The target is eukaryotic translation initiation factor 3 subunit K from leotiomyceta.

Target sequence, possibly a single domain: MGAAYDFAPERPDHIQQILDGLDRYNPETTGVFQDYVMQQCESQTYDCYANLALLKLYVSRLATPSSTLLA

Starting nanobody, numbered sequentially along the chain: QWQLVESGGGLVQAGGSLRLSCTASGFILSHYSNGWYRQTAGNEREWVAFISSRGNTVYADSVKGRFTISRDNAKNTVYLQMNSLKPEDTAVYYCATETYVGGITRSWGQGTPVTVSS

Folding the sequences together gives this model.
Amino acid sequence: MGAAYDFAPERPDHIQQILDGLDRYNPETTGVFQDYVMQQCESQTYDCYANLALLKLYVSRLATPSSTLLA
Amino acid sequence: QWQLVESGGGLVQAGGSLRLSCTASGFILSHYSNGWYRQTAGNEREWVAFISSRGNTVYADSVKGRFTISRDNAKNTVYLQMNSLKPEDTAVYYCATETYVGGITRSWGQGTPVTVSS
Repeated sequence: MGAAYDFAPERPDHIQQILDGLDRYNPETTGVFQDYVMQQCESQTYDCYANLALLKLYVSRLATPSSTLLA
Repeated sequence: QWQLVESGGGLVQAGGSLRLSCTASGFILSHYSNGWYRQTAGNEREWVAFISSRGNTVYADSVKGRFTISRDNAKNTVYLQMNSLKPEDTAVYYCATETYVGGITRSWGQGTPVTVSS
């Protein structure tokens, strides 16, 4: 059972476990979410909730204390 | 024909270790995501561990720190190293290859039974 915007009926168990816990905010899960995006491309499916979690991890990396990468 | 063959199951005392193997034929394992599942009588298969085609791993909370999934691409084999085994780990263990073409499709092995005695 997910939020009202969670429309991925075939989400893999490992993705669901990450999304249900604090690991969704852990930068070390970025690779797992990236792999899942590739799987979605192959299946022509779209998991908005999981892809937003990945985007948030990217935004956090770009907004690191070393802001010279963004200036 | 795609085939997955598990081996390495058996009887082990609590606190012991086992290494399960899953060898694929007919396809290249590392081109896909692979996982281990387990099942007890009368229950649904429970996901245990996952490894992506790029080598990223995830574990069920119940096995974190005790189990390790790995892959040897030269042998076309995925492993599950199970340490600090508990009686609750007793199950038939299944290897699976997952694809996402048209939704989730899983190819399964025959299963290898693991019994952990107290």

All structures and effects of sequence changes described here were predicted by computation, not measured.

## Mutant 1

The first mutant combined p.Asn56Tyr in CDR2 with p.Gly103Thr and p.Ile104His in CDR3. Asn56 had rested on target Gly31 and hydrogen-bonded to Asp35, while Gly103 grazed target Glu10 and Ser43. Ile104 lay against target Glu10 and Pro12, its backbone bonding to Glu10.

Under these changes, the predicted affinity hardly moved, and the starting design remained the baseline. The nanobody shifted, with Tyr56 bonding to target Asp23 and lying against Glu28, Thr29 and Val32, while Thr103 and His104 only brushed the target. Binder Ser33 and Ser52 lost their bonds to target Gln39 and Asp35, respectively, so gains and losses may have cancelled.

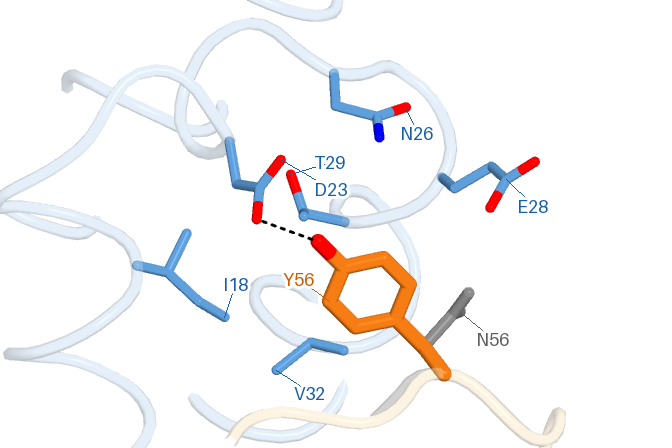
The p.Asn56Tyr site, with the old binder laid onto the new pose, shows the old side chain in gray, the new in orange, and target residues including Asp23, Glu28, Thr29 and Val32 in blue. Dashes in these pictures mark polar contacts in a single prediction; some don't hold up in repeat predictions, and the text doesn't count them.

## Mutant 2

Next came p.Ser52Thr in CDR2, with p.Gly102Pro and p.Arg106Thr in CDR3. Ser52 had hydrogen-bonded to target Asp35, Gly102 skimmed target Ser43, and Arg106 had no consistent partner.

This mutant was expected to bind far less tightly than the baseline and was dropped. It could not be placed reliably on the target. Threonine may have crowded target Asp35, or proline distorted CDR3, but neither was tested alone.

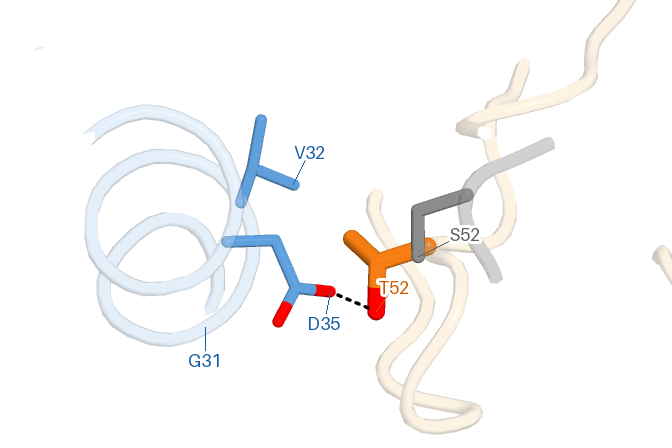
The p.Ser52Thr change is shown beside target Gly31, Val32 and Asp35.

## Mutant 3

This mutant carried p.Arg54Leu and p.Val58Leu in CDR2 and p.Tyr100Thr in CDR3. Arg54 had formed a salt bridge with target Asp35 and hydrogen bonds to Gln34 and the Gly31 backbone. Val58 nestled against target His14, Ile18 and Val32. Tyr100 leaned on target Gln39 and Ser43 and bonded to both, the latter backbone to backbone.

Once these changes were made, the modelled interaction was severely undermined, and the baseline stood. No dependable binding geometry emerged, perhaps because three well-connected side chains had been disturbed together.

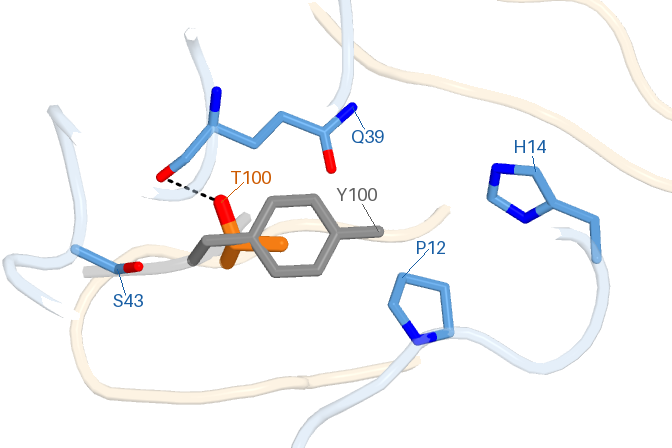
The p.Tyr100Thr change is shown with target Pro12, His14, Gln39 and Ser43.

## Mutant 4

Both p.Val101Arg and p.Ile104Val fell in CDR3. Val101 had just reached target Glu42, while Ile104 contacted target Glu10 and Pro12.

The mutant's predicted grip was tighter than before, and it became the baseline. The contacts did not explain why: Arg101 still only grazed Glu42, and Val104 touched Glu10 but gave up the backbone bond and Pro12. A positive charge near the acidic Glu42 may have helped without forming a salt bridge.

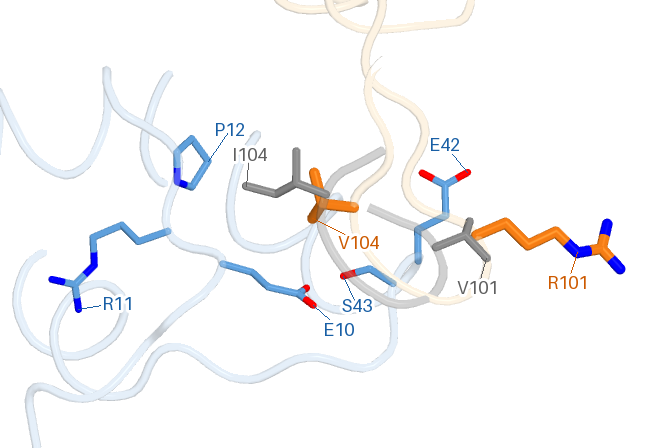
The p.Ile104Val and p.Val101Arg changes are shown with target Glu10, Pro12 and Glu42.

## Mutant 5

The single change p.Phe50Trp enlarged a CDR2 ring that sat against target His14.

The model indicated improved binding, and tryptophan was carried forward. Trp50 kept the same partner, while binder Val104 lost touch with target Glu10. The broader indole may have covered the histidine better, although no new contact accounted for the gain.

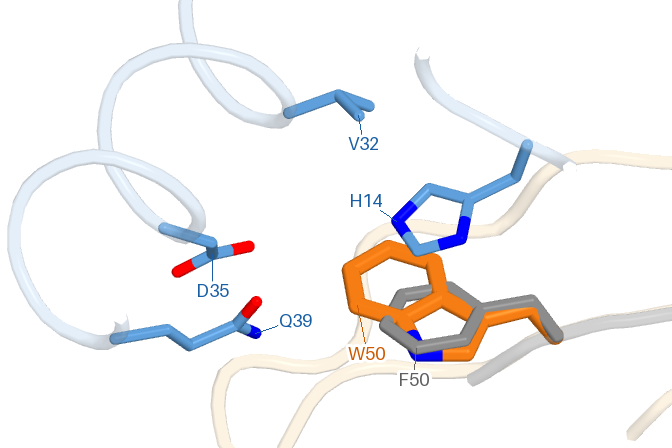
The p.Phe50Trp change is shown among target His14, Val32, Asp35 and Gln39.

## Mutant 6

In CDR2, p.Thr57Pro replaced a residue in glancing contact with target Val32.

Under this change, computed affinity went down sharply, so threonine stayed. No trustworthy complex was obtained. Proline restricts the backbone and lacks an amide hydrogen, so it probably disturbed the segment that presents binder Asn56 and Val58.

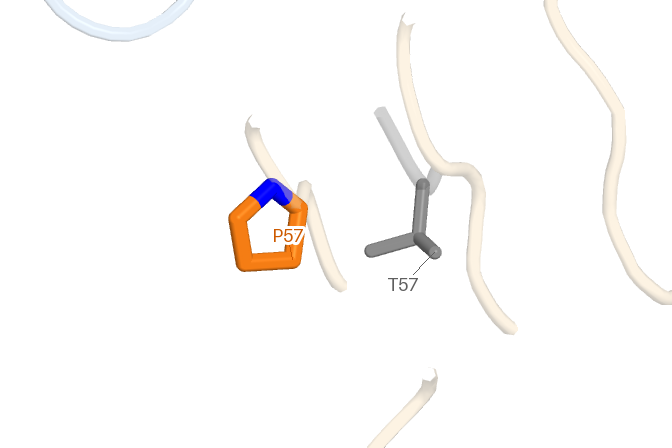
The p.Thr57Pro change is shown with no target residue near enough to draw.

## Mutant 7

With p.Arg54Thr, a short polar side chain replaced the arginine that engaged target Gly31, Gln34 and Asp35.

The binder's predicted affinity moved downward, and arginine was retained. Thr54 hydrogen-bonded to Asp35, but the salt bridge and the other bonds were gone. A neutral hydroxyl apparently could not replace arginine's charge and reach.

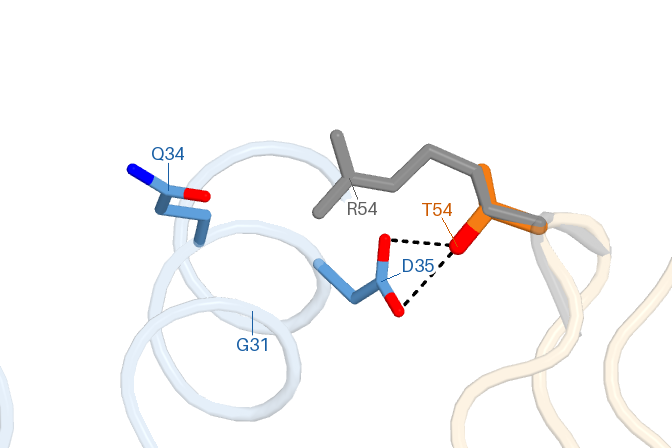
The p.Arg54Thr change is shown beside target Gly31, Gln34 and Asp35.

## Mutant 8

Here p.Trp50His was paired with p.Asn56Lys in CDR2. Trp50 had lain against target His14, and Asn56 bonded to target Asp35 and the Gly31 backbone.

The pair was expected to bind much less tightly than the baseline and was discarded. Without a credible placement, the cause stayed uncertain. Histidine offers less surface than tryptophan, and lysine, although complementary to Asp35 in charge, cannot reproduce a compact amide's bonding geometry.

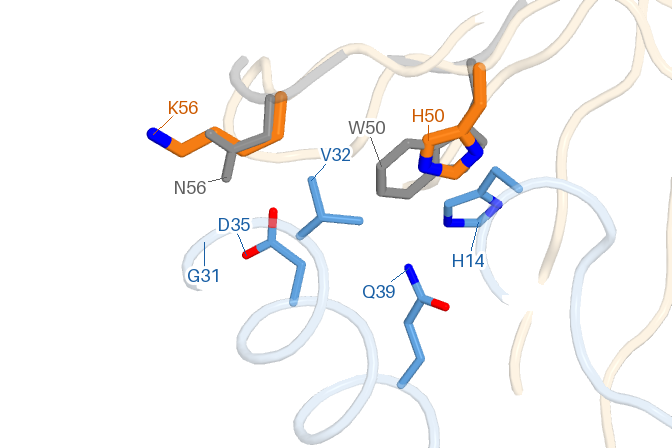
The p.Asn56Lys and p.Trp50His changes are shown with target His14, Gly31 and Asp35.

## Mutant 9

This mutant joined p.Leu29Ser in CDR1 to p.Trp50Tyr and p.Thr57Ile in CDR2. Leu29 had made no lasting contact, Trp50 met target His14, and Thr57 brushed target Val32.

Once these were made, the predicted interaction was strengthened, and all three entered the baseline. Tyr50 stayed against His14 and added a hydrogen bond to target Gln39, as binder Tyr100 lost its own bond there. Ser29 remained unengaged and Ile57 marginal. A ring tipped with a hydroxyl plausibly suited both partners, though the other changes may have contributed.

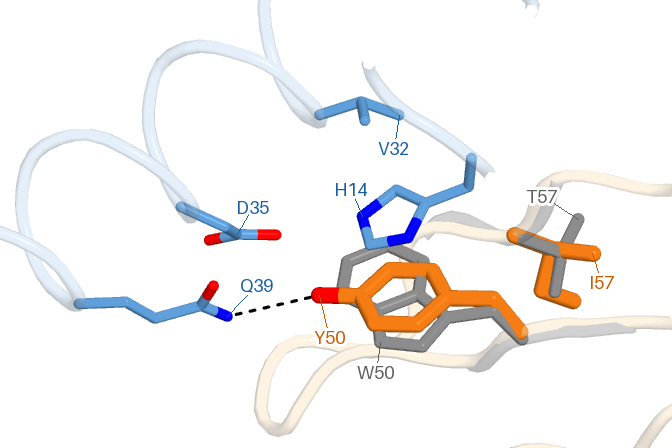
The p.Trp50Tyr and p.Thr57Ile changes are shown with target His14, Val32 and Gln39.

## Mutant 10

The changes were p.Arg54Val, p.Asn56Tyr and p.Tyr100Ser. Arg54 and Asn56 had both held target Asp35, with Asn56 also against Gly31 and Val32. Tyr100 now lay across target Gln39 and Glu42, retaining its backbone bond to Ser43.

The modelled grip was far looser than before, and the baseline was kept. The nanobody found no convincing orientation, possibly because its CDR2 and CDR3 footholds were weakened at once.

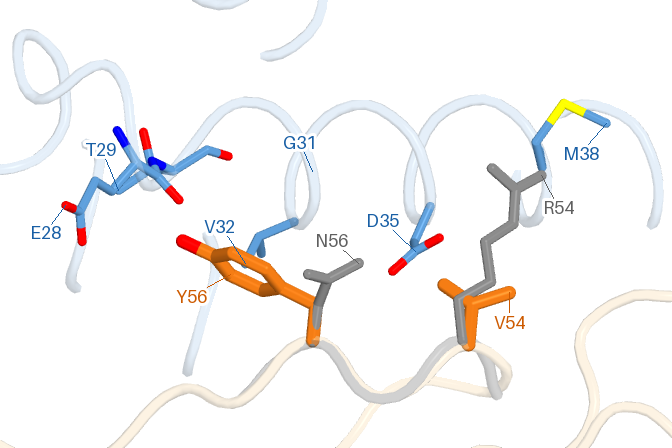
The p.Asn56Tyr and p.Arg54Val changes, laid onto the earlier pose, are shown near target Gly31, Val32 and Asp35.

## Mutant 11

In CDR1, p.Asn34Asp put an acid at a position with no stable target contact.

The model indicated essentially unaltered binding, and the change was not adopted. Asp34 also stayed out of the interface, which probably explained why its charge was tolerated.

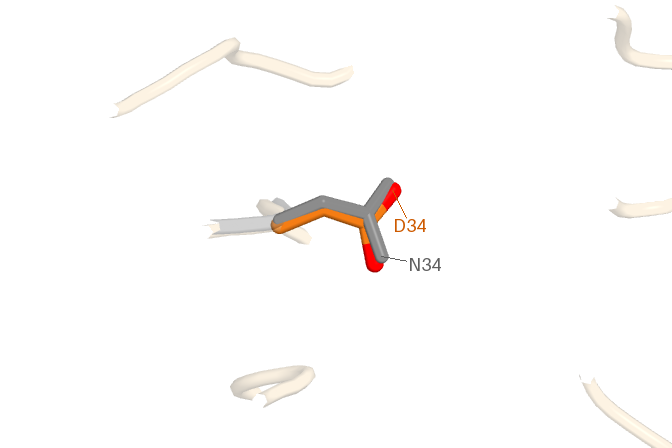
The p.Asn34Asp change is shown without target residues, none being close enough.

## Mutant 12

Each loop received a change: p.His31Lys, p.Tyr50Phe and p.Arg101Ser. His31 had rested on target Glu42 and hydrogen-bonded to it, Tyr50 spanned target His14 and Gln39, and Arg101 grazed Glu42.

Under this combination, predicted affinity went down steeply, leaving the baseline in place. Lys31 and Ser101 made no persistent contact, and Phe50 kept only His14. Binder Tyr100 also lost its backbone bond to target Ser43, suggesting that the hold on this stretch of helix had loosened.

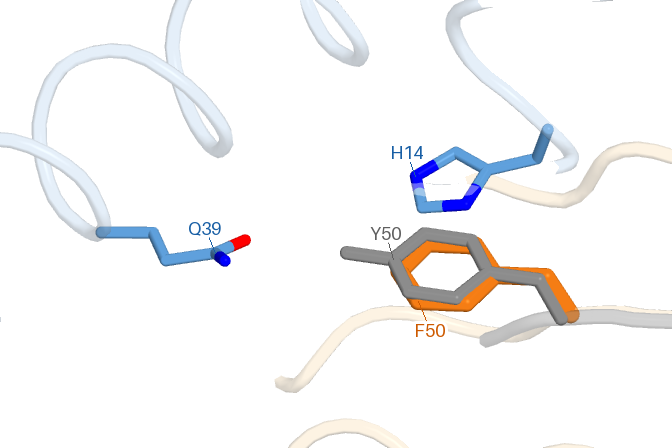
The p.Tyr50Phe change is shown with target His14 and Gln39.

## Mutant 13

This time p.Tyr50Phe came with p.His31Ser and p.Arg54Leu. Tyr50 had bonded to target Gln39 and His31 to target Glu42, while Arg54 paired with target Asp35.

Under these changes, computed affinity moved downward, and none was kept. Ser31 preserved a bond to Glu42 but not the ring's packing, and Phe50 retained only His14. Leu54 and binder Asn56 both lay against Asp35, which apparently could not offset the missing salt bridge and Gln39 bond.

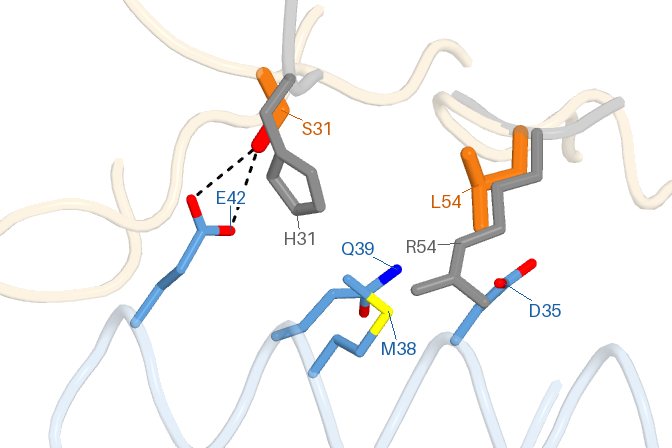
The p.Arg54Leu and p.His31Ser changes are shown with target Asp35, Met38, Gln39 and Glu42.

## Mutant 14

On its own, p.Tyr100Ser replaced the CDR3 residue that covered target Gln39 and Glu42 and bonded through its backbone to Ser43.

The mutant was predicted to bind far less tightly than the baseline, so tyrosine stayed. Ser100 gained a hydrogen bond to Glu42 but lost both the packing and the backbone bond. The ring likely supplied contact surface while also positioning the loop's main chain.

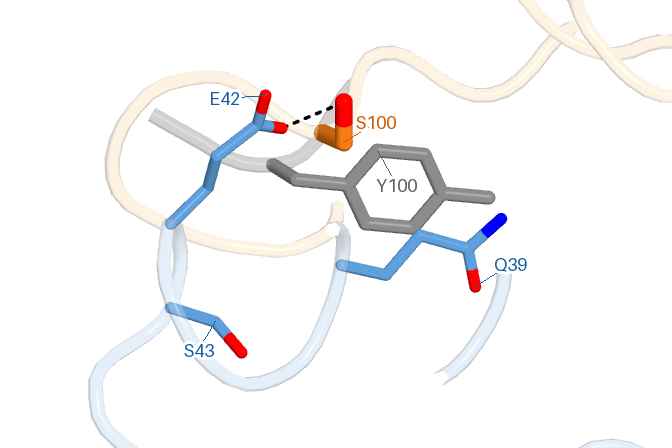
The p.Tyr100Ser change is shown beside target Gln39, Glu42 and Ser43.

## Mutant 15

Here p.His31Lys and p.Tyr50Phe were combined with Arg101 left intact. His31 had engaged target Glu42, and Tyr50 target His14 and Gln39.

Once both were made, the modelled interaction was undermined, and the baseline stood. Lys31 disengaged and Phe50 lacked the Gln39 bond, although binder Asn56 gained one to the target's Gly31 backbone. The decline was smaller than in mutant 12, which differed only by p.Arg101Ser. In this background, then, Arg101 seemed to help, perhaps by holding CDR3 near Glu42 electrostatically.

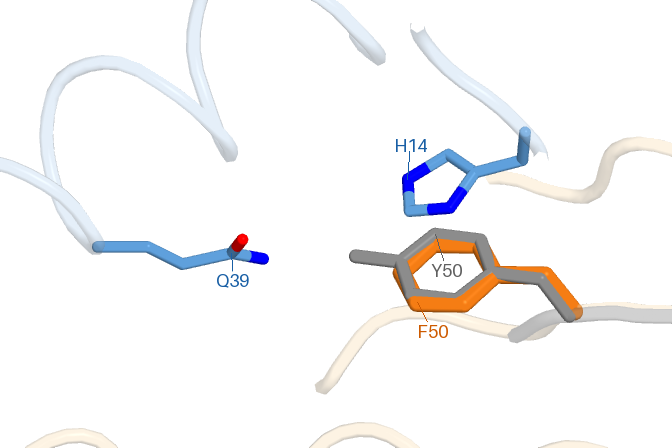
Target His14 and Gln39 are shown around the p.Tyr50Phe change.

## Mutant 16

This mutant combined p.Ser52Arg, p.Arg54Lys and p.Gly103His. Ser52 and Arg54 had converged on target Asp35, while Gly103 skimmed target Glu42 and Ser43.

Its predicted grip was much looser than before, and it was set aside. No reliable arrangement emerged. Arginine may have been too bulky for the serine's place despite its favorable charge, but the three effects could not be separated.

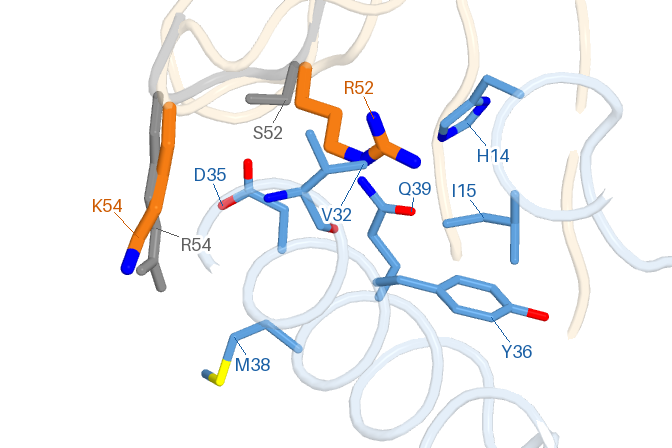
The p.Ser52Arg and p.Arg54Lys changes, laid onto the earlier pose, are shown with target His14, Val32, Asp35 and Gln39.

## The final design and what the target wants

The best design was mutant 9, differing from the start by p.Leu29Ser, p.Phe50Tyr, p.Thr57Ile, p.Val101Arg and p.Ile104Val. It was predicted to bind far better than the starting nanobody, with moderate confidence in the modelled interface.

Final sequence: QWQLVESGGGLVQAGGSLRLSCTASGFISSHYSNGWYRQTAGNEREWVAYISSRGNIVYADSVKGRFTISRDNAKNTVYLQMNSLKPEDTAVYYCATETYRGGVTRSWGQGTPVTVSS

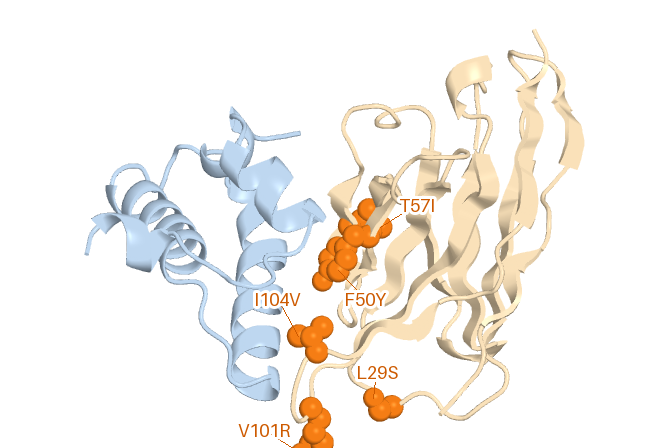
The whole final complex is shown with the target pale blue, the binder pale orange, and side chains that differ from the start as orange spheres.

The predictions favored a binder that followed the target's helical face from Gly31 to Ser43. Around target Asp35, they favored a small Ser52, a long, positive Arg54 and the amide of Asn56. They favored an aromatic residue at binder position 50 against target His14, with tyrosine also reaching Gln39. Near target Glu42 and Ser43, they favored the rings of binder His31 and Tyr100, backbone bonds from Tyr100 and Gly102, and probably the charge of Arg101.

Binder Val58 met target His14, Ile18 and Val32, but was changed only alongside other residues. Binder Trp47, Tyr59 and Asp61 gathered around target Gln17, and Lys64 paired with target Asp23; these four were never varied.

The predictions argued against proline at binder position 57, a small residue at 100, and loss of the salt bridge at 54. Nor did they reward positive charge indiscriminately on this acidic surface: every combination with lysine at 31 or 56, or arginine at 52, fared worse, suggesting that a side chain had to fit before its charge could help.